# Substitutions in a minibinder against a DUF2520 domain-containing protein

How can a pair of helices grip a surface where greasy side chains lie beside hydroxyls, amides and exposed backbone? That is the problem at this site on a DUF2520 domain-containing protein from Pseudomonadota. Covering hydrocarbon is generally favorable, but covering a polar group is costly unless something replaces its bonds to water. All structures and binding effects described here come from computation, and none has been measured.

Target sequence: MTLLVNIIGAGHLGKTIGHLLVKNKLVKIGSICNRSETSSINAIKFIGQGKYCPTINELPHADITFITTPDDLISVTCEELSKNKFIKKGSVVLHCSGSITSDALISVKERGCYVASVHPMRSFAKPELSVEQYAGTYCAIEGDKEAFPYVHSLFNSIGSITYEIDKIKKSSYHAAGVFASNYLVTLAQQALSCMKEAGVENEMAMHVITNIMRGTVSNLEKTLSPEQSLTGPIKRGDISTIMKHIESLTDVEQKHLYSTLGKATLHLTDHNTVKKDKITNALAVRDEDLLNNSIPFFKSRL

Starting binder, 80 residues: VKLEPLIYFIEMDLKRIAELREELAEVEREERRSRRRSSPYGRPYRRFEYRRAKRILRKQLKQAIDHLEELLKMAEEAMS

Predicted structure:
């Protein structure tokens, strides 16, 4: 038995996964249906198998259909697929969005398909590099239990590390990625601002910052515990240093960010209630700074 | 889920487990070769790379074994 796979919307992610499935001799790629013929032919060349199919209505039967379109097209693509005359009960349909659930596939589930969502937690910006770098990619899975044998076995066999998430709380899952990736970039910008205030040139500042960040991530990987990885003045209870930092920040929004992060950081410590209260007070943004930004009536005479 | 797809995935997972075991053994062999050829003064970054590679492979191996156990349970249910 060889599994037959169709791919709808084989962009960077779909091309990468299709390539890895073929390279590992796990499936046969049947049809690829992209918005344009040119895009479909390019995907077929990259994947190494498959036939161009110009419309979803003409897709032949497959054991598994990947909907790897942009997120905003998944539901409408699935509705079109649900009208296909060749779809069979017991086939699997999946998408790879980290933000929407497998419920977006309800219309093919009503045709007797099993549905799932598999989200590889990585960037697919360059398919050639993505193929080389894929092994070890964490993939969150949710959906119908009947689809799980297909999803776990195929994705593990291309080098994924699969794990199940609660579909109902998928927004919390997605927010974790935003904290771990996007907000890390935001923190680098804040550190850069402080380094430039201290007279450090942009290029040197970014080298220092990224080196520190790399060391911090390495420590987190070693301990698997944010609590055991924390250092710095809040960990030590160094009130004087915290107050000096707050006073040195000139941007009131940066002061608020420093304070908010500091309060969250305090929850990682073993300080008693009295010490935690003192640290919280040291983190407070002074009323004078708030008043400078909250006197729009006096400053705005127009 | 029907029995035939489950048998197919059981076979796939067994093949994957065998491949991961061989990959892990190869990393361990290369680590030993690297230690025998290196100076004590010039080795720190390669030690981290081998440790990370082994950690990833062991995690993949554990997950493949855990999934195989689930497939076997589902296959037993499908035979009843």
């Amino acid at each position: 038995m060889t599994l037959l796979v169709n791919i709808i919307g084989a962009g960077h992610l779909g091309k990468t996964i299709g390539h890895l499935l073929v390279k590992n001799k796990l499936v046969k790629i049947g049809s690829i249906c992209n918005r344009s013929e040119t895009s479909s032919i390019n995907a077929i060349k990259f994947i190494g198998q498959g036939k161009y199919c110009p419309t979803i209505n003409e897709l032949p039967h497959a054991d598994i259909t990947f909907i790897t379109t942009p997120d905003d097209l998944i539901s409408v693509t699935c509705e079109e697929l649900s009208k296909n005359k060749f779809i069979k009960k017991g086939s699997v349909v999946l998408h790879c969005s980290g933000s929407i659930t497998s419920d977006a596939l309800i219309s093919v589930k009503e045709r007797g398909c099993y549905v799932a969502s598999v989200h590889p937690m990585r960037s697919f910006a360059k398919p050639e590099l993505s193929v080389e770098q894929y092994a070890g990619t964490y993939c969150a899975i949710e959906g119908d239990k009947e689809a799980f044998p297909y999803v776990h076995s195929l994705f593990n066999s291309i080098g994924s590390i699969t794990y199940e998430i609660d579909k109902i709380k998928k927004s919390s899952y997605h927010a974790a990625g935003v904290f771990a990736s996007n907000y890390l970039v935001t923190l680098a910008q804040q550190a850069l601002s402080c380094m430039k205030e201290a007279g450090v040139e942009n290029e040197m500042a970014m080298h220092v910052i990224t080196n520190i960040m790399r060391g911090t991530v390495s420590n987190l990987e070693k301990t698997l515990s944010p609590e055991q990885s924390l250092t710095g003045p809040i960990k030590r209870g160094d009130i004087s240093t915290i107050m000096k930092h707050i006073e040195s920040l000139t941007d009131v929004e940066q002061k608020h960010l420093y304070s908010t992060l500091g309060k969250a950081t305090l929850h990682l410590t073993d300080h008693n209630t009295v010490k935690k209260d003192k640290i919280t007070n040291a983190l407070a943004v002074r009323d004078e700074d708030l008043l400078n930004n909250s006197i729009p009536f006096f400053k705005s005479r127009l | 889920v029907k029995l035939e797809p489950l048998i197919y995935f059981i076979e796939m997972d067994l093949k994957r487990i065998a491949e991961l075991r061989e990959e892990l053994a190869e990393v361990e062999r290369e680590e030993r070769r690297s230690r025998r050829r290196s100076s004590p003064y010039g080795r720190p970054y390669r030690r981290f790379e081998y440790r990370r590679a082994k950690r990833i492979l062991r995690k993949q191996l554990k997950q493949a074994i855990d999934h195989l156990e689930e497939l076997l349970k589902m296959a037993e249910e499908a035979m009843s």

On binder helix 1, Tyr8, Phe9 and Met12 cover a patch that includes target Met1, Leu3, Leu26, Pro149 and Tyr150. Helix 2 runs past target Glu221, Ile161 and His152. Each mutant is compared with its parent, the best design up to that point.

## Pro5 to Gly

What happens when Pro5, early in binder helix 1, becomes Gly? Predicted binding is weaker. Proline grazes target Met1 and Tyr150, while glycine keeps only the faint contact with Met1. Losing the ring probably removes useful surface and loosens the backbone. The parent is kept.

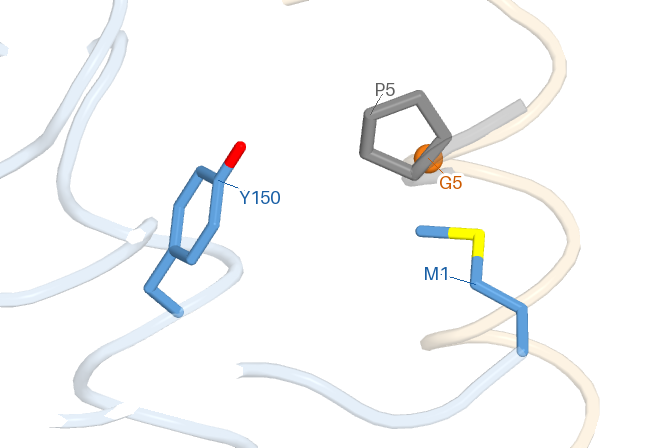
Pro5 to Gly is shown with the old side chain in gray, the new residue in orange, and target Met1 and Tyr150 in blue. Each close-up shows one of several predicted models, with close polar atoms joined by dashes; the discussion ignores those that don't recur across predictions.

## Pro5 to Thr and Lys59 to Met

And if Pro5 becomes Thr while Lys59, in binder helix 2, becomes Met? Predicted binding is improved. Threonine settles against target Met1 and Tyr150, which proline only grazes. Methionine lies against target Tyr138 and Ile161 as lysine does, but brings no charge to these largely nonpolar neighbors. Either substitution could account for the gain, and both are carried forward.

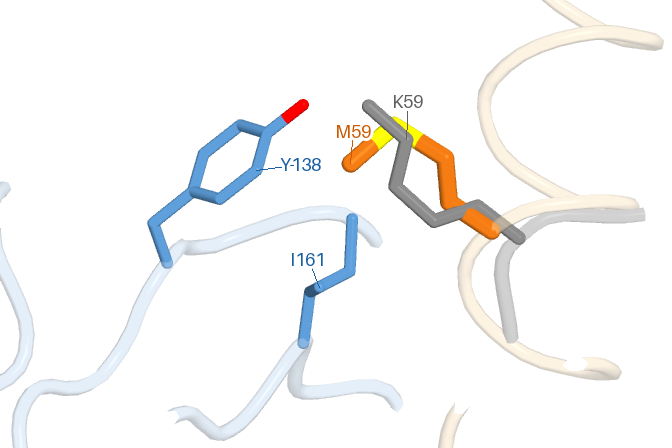
Lys59 to Met is shown with target Tyr138 and Ile161.

## Asp13 to Glu

Does lengthening Asp13 to Glu in binder helix 1 matter? Predicted binding is essentially unchanged. Aspartate hydrogen-bonds to target Ser153, whereas glutamate only brushes it, and binder Arg16 also loses its bond to the backbone of target Asn156. These bonds may be worth little more than bonds to water. Asp13 stays.

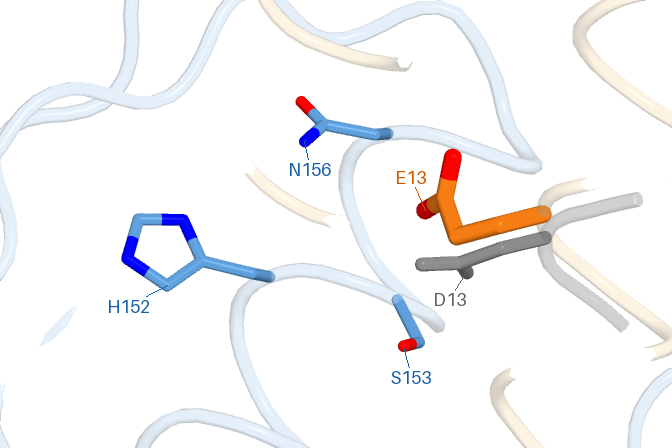
Asp13 to Glu appears with target His152, Ser153 and Asn156.

## Phe9 to Trp and Ala64 to Met

What follows from enlarging binder Phe9 to Trp and Ala64 to Met? Predicted affinity is far lower. In the parent, Phe9 nestles among target Leu3, Pro149, Tyr150 and Ser153, while Ala64, in helix 2, just reaches target Asn156. The mutant cannot be placed reliably, so its contacts are unknown. Crowding at either position is plausible, and neither substitution is kept.

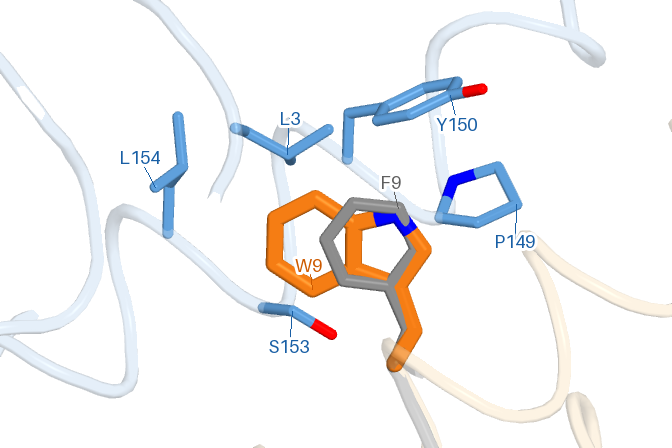
Phe9 to Trp is drawn with target Leu3, Pro149, Tyr150, Ser153 and Leu154.

## Phe9 to Tyr and Gln60 to Thr

How does the binder fare with Phe9 to Tyr and Gln60 to Thr? It is predicted to bind much more weakly. No dependable bound arrangement emerges. Tyrosine may push a hydroxyl into the mostly nonpolar surroundings of Phe9, while threonine may be too short to keep glutamine's hydrogen bond from helix 2 to the backbone of target Gly159. The effects cannot be separated, and the parent stands.

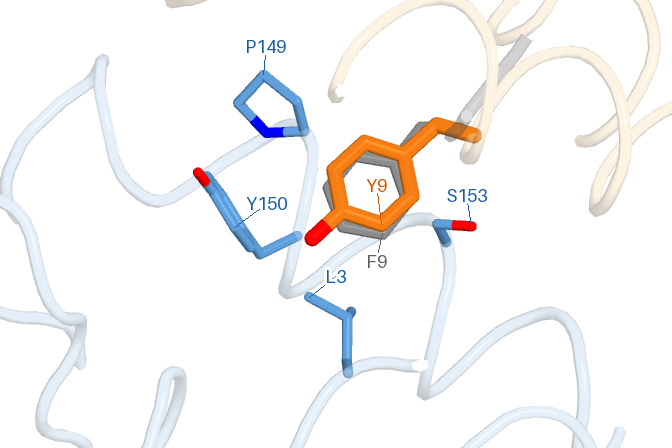
Phe9 to Tyr is shown with target Leu3, Pro149, Tyr150 and Ser153.

## Arg16 to Leu

What does Arg16 to Leu do in binder helix 1? The predicted effect is positive. Arginine hydrogen-bonds to the backbone of target Asn156 and rests on Ser157; leucine gives up the bond and lies against both residues. Elsewhere, binder Arg52 loses its salt bridge to target Glu221, and binder Met59 leaves target Tyr138. A compact, helix-favoring side chain that fits this surface apparently outweighs those losses. This mutant becomes the parent.

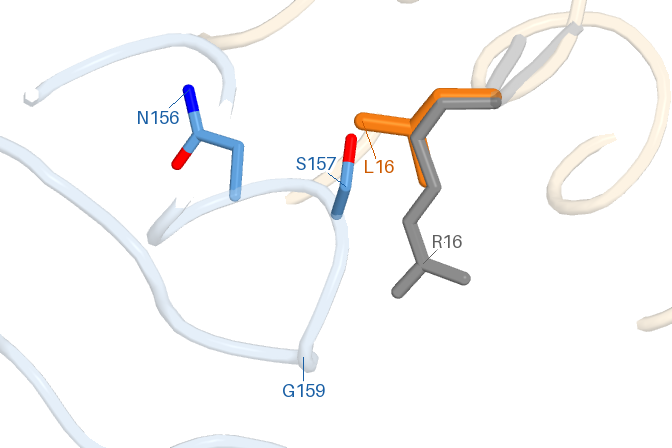
Arg16 to Leu appears with target Asn156, Ser157 and Gly159.

## Gln60 to Ser

What comes of shortening binder Gln60 to Ser? Predicted affinity stays about level. The bond to the backbone of target Gly159 disappears, and serine only skims target Ser160 and Ile161. New packing of binder Met12 on target Ser157 and binder Arg55 on target Glu221 may compensate. Gln60 is retained.

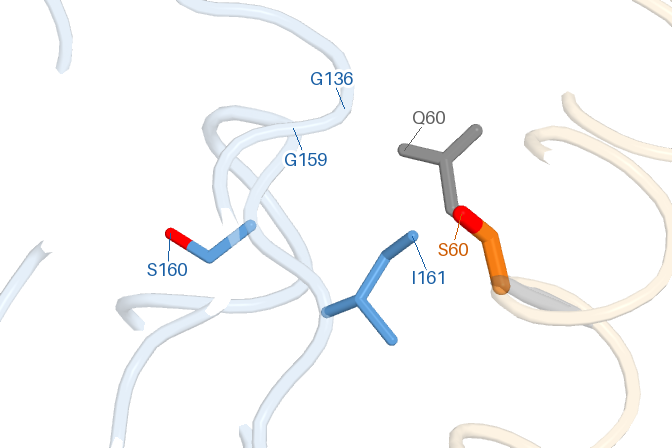
Gln60 to Ser is drawn with target Gly136, Gly159, Ser160 and Ile161.

## Arg52 to Val and Ala64 to Gly

How do Arg52 to Val and Ala64 to Gly, both in binder helix 2, play out? Predicted binding is reduced. Arg52 has no lasting contact in this parent, and valine scarcely reaches target Glu221. Glycine loses alanine's light touch on target Asn156, and binder His67 stops packing against target Ser153. Both new residues favor helices less than the old ones, so a less stable helix is one possible cause. Both are dropped.

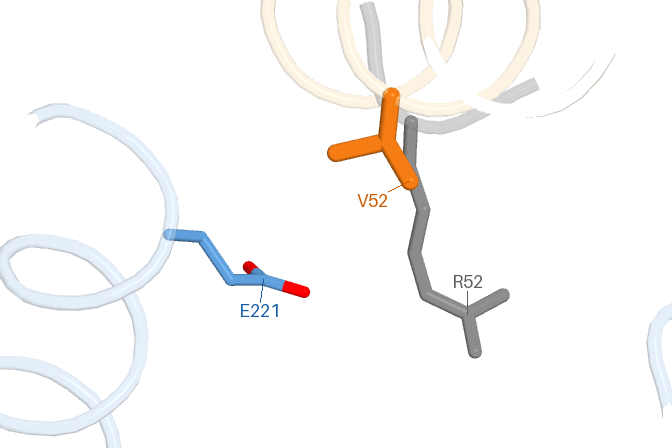
Arg52 to Val is shown with target Glu221.

## Phe9 to Asn and Asp13 to Met

What if binder helix 1 carries Phe9 to Asn and Asp13 to Met? The predicted effect is strongly negative. The mutant has no trustworthy position on the target. Small, polar asparagine is unlikely to replace a ring spanning target Leu3, Pro149, Tyr150 and Ser153, and methionine is a poor substitute for aspartate in bonding to Ser153. Either may contribute, and the parent remains.

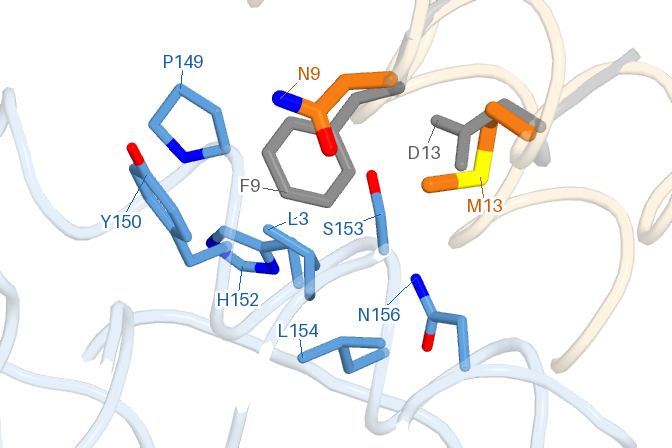
Phe9 to Asn and Asp13 to Met are laid onto the parent's pose, with target residues including Leu3, Pro149, Tyr150 and Ser153.

## Tyr8 to Phe and Gln63 to Ser

Where do Tyr8 to Phe and Gln63 to Ser leave the binder? It is predicted to bind more tightly. Phe8 still covers target Met1 and Leu3, though it lacks tyrosine's bond to the backbone of target Leu26. In helix 2, Ser63 keeps glutamine's bond to the backbone of target Thr162, adds bonds to the side chains of target Asn156 and Thr162, and sits against Ile161. This richer network is an attractive explanation, but neither substitution is tested alone. Both pass into the new parent.

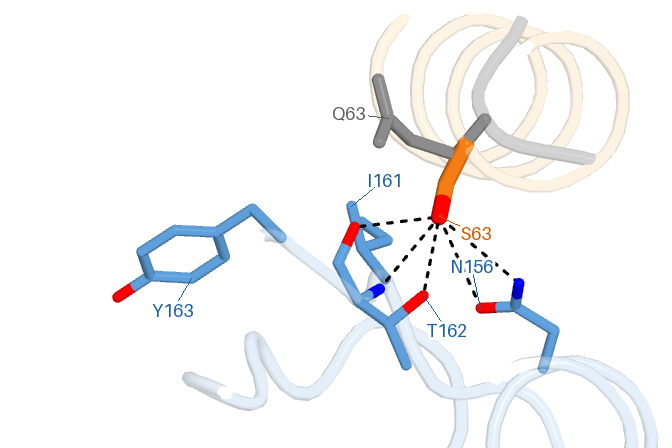
Gln63 to Ser appears with target Asn156, Ile161, Thr162 and Tyr163.

## Ser63 to Leu

What is the effect of changing binder Ser63 to Leu? Predicted affinity is lower. Leucine still meets target Ile161, but serine's hydrogen bonds to target Asn156 and Thr162 are gone. Binder Met59 regains target Tyr138, evidently without making up the difference. This spot seems to suit a small hydroxyl better than hydrocarbon bulk, and Ser63 stays.

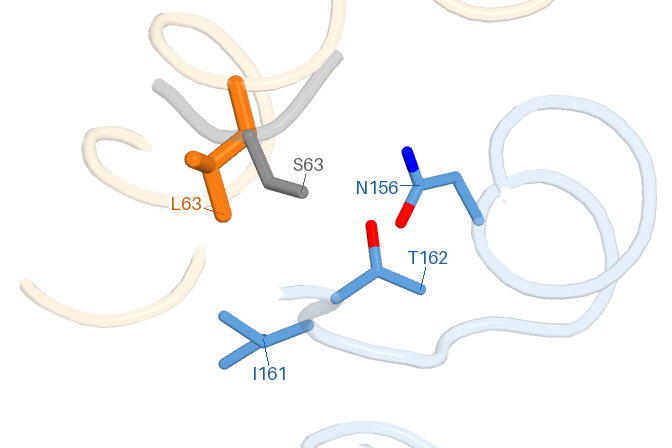
Ser63 to Leu is drawn with target Asn156, Ile161 and Thr162.

## His67 to Asn

How does His67 to Asn in binder helix 2 compare? Predicted binding is much the same. Asparagine preserves the hydrogen bond to target Ser153 and the contact with His152, while giving up histidine's packing on Pro149 and Ser153. The shared interactions may be all this position needs. The parent keeps His67.

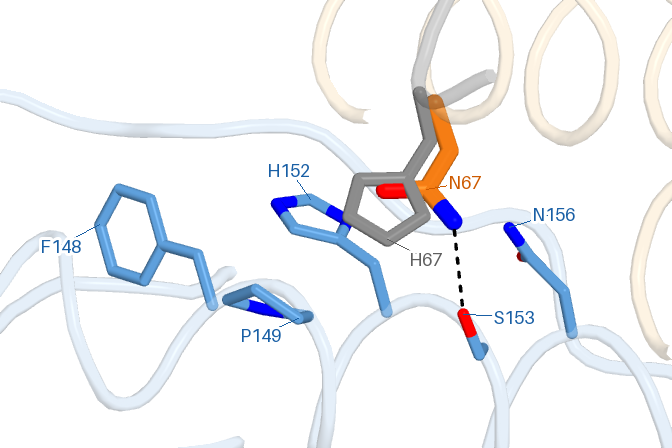
His67 to Asn is shown with target Phe148, Pro149, His152, Ser153 and Asn156.

## Arg52 to Trp and Leu71 to Arg

What happens with Arg52 to Trp and Leu71 to Arg in binder helix 2? Predicted binding is far weaker. Tryptophan makes only glancing contact with target Glu221, where Arg52 has no steady hold, and binder Arg55 loses its salt bridge there. Arg71 rests on target Pro149 as leucine does. Binder Phe48 and Arg51 even gain contacts with target Ser218, as does binder Met12 with target Ser157.

The contacts alone do not explain so large a drop, though the lost salt bridge and a charge beside nonpolar Pro149 may contribute. The mutant is set aside.

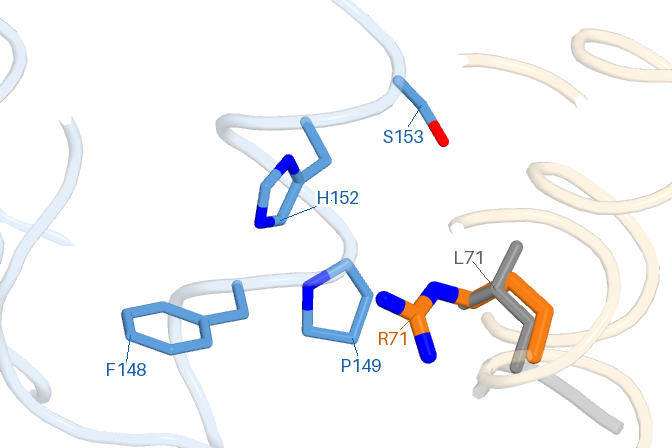
Leu71 to Arg appears with target Phe148, Pro149, His152 and Ser153.

## Gln60 to Arg

What does binder Gln60 to Arg bring? There is no clear change in predicted binding. Arginine keeps both the backbone bond to target Gly159 and the contact with Ile161, and also leans on Gly159. Since serine performs similarly, this position appears tolerant of size and charge. Gln60 remains.

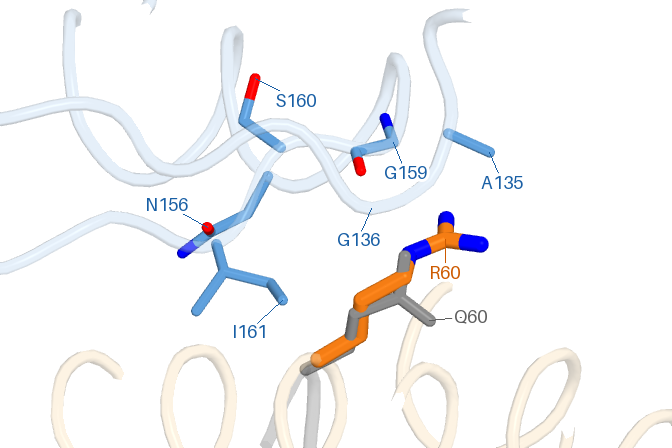
Gln60 to Arg is drawn with target Ala135, Gly136, Asn156, Gly159, Ser160 and Ile161.

## The resulting design

The best design combines Pro5 to Thr, Tyr8 to Phe, Arg16 to Leu, Lys59 to Met and Gln63 to Ser. Its predicted binding is much stronger than the starting binder's, and its interface is modelled with confidence.

Final sequence: VKLETLIFFIEMDLKLIAELREELAEVEREERRSRRRSSPYGRPYRRFEYRRAKRILRMQLKSAIDHLEELLKMAEEAMS

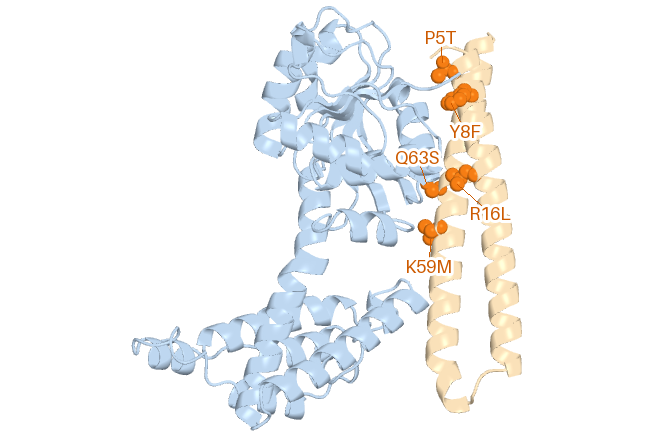
The whole final complex shows the target in pale blue and the binder in pale orange, with side chains that differ from the start as orange spheres.

## What this target wants from a binder

On binder helix 1, the predictions favor a largely nonpolar face: an aromatic ring at position 8 over target Met1 and Leu3, Phe9 against target Pro149 and Tyr150, and Leu16 on target Asn156 and Ser157. Binder Met12 completes this face but is untested. Every mutant that replaces Phe9 has far weaker predicted binding, so keeping it is prudent, although each also carries another substitution.

On helix 2, they favor a small hydrogen-bonding side chain at position 63, facing target Asn156 and Thr162. Binder Met59, on target Ile161, is favored together with Thr5 on helix 1. There is latitude elsewhere, since Glu13, Ser60, Arg60 and Asn67 each leave predicted binding about level.

The predictions argue against Gly5 and Leu63 in the binder, and against the pairings of Val52 with Gly64 and Trp52 with Arg71. They also suggest judging each hydrogen bond in its setting: leucine in place of a hydrogen-bonding residue raises predicted affinity at position 16 and lowers it at position 63.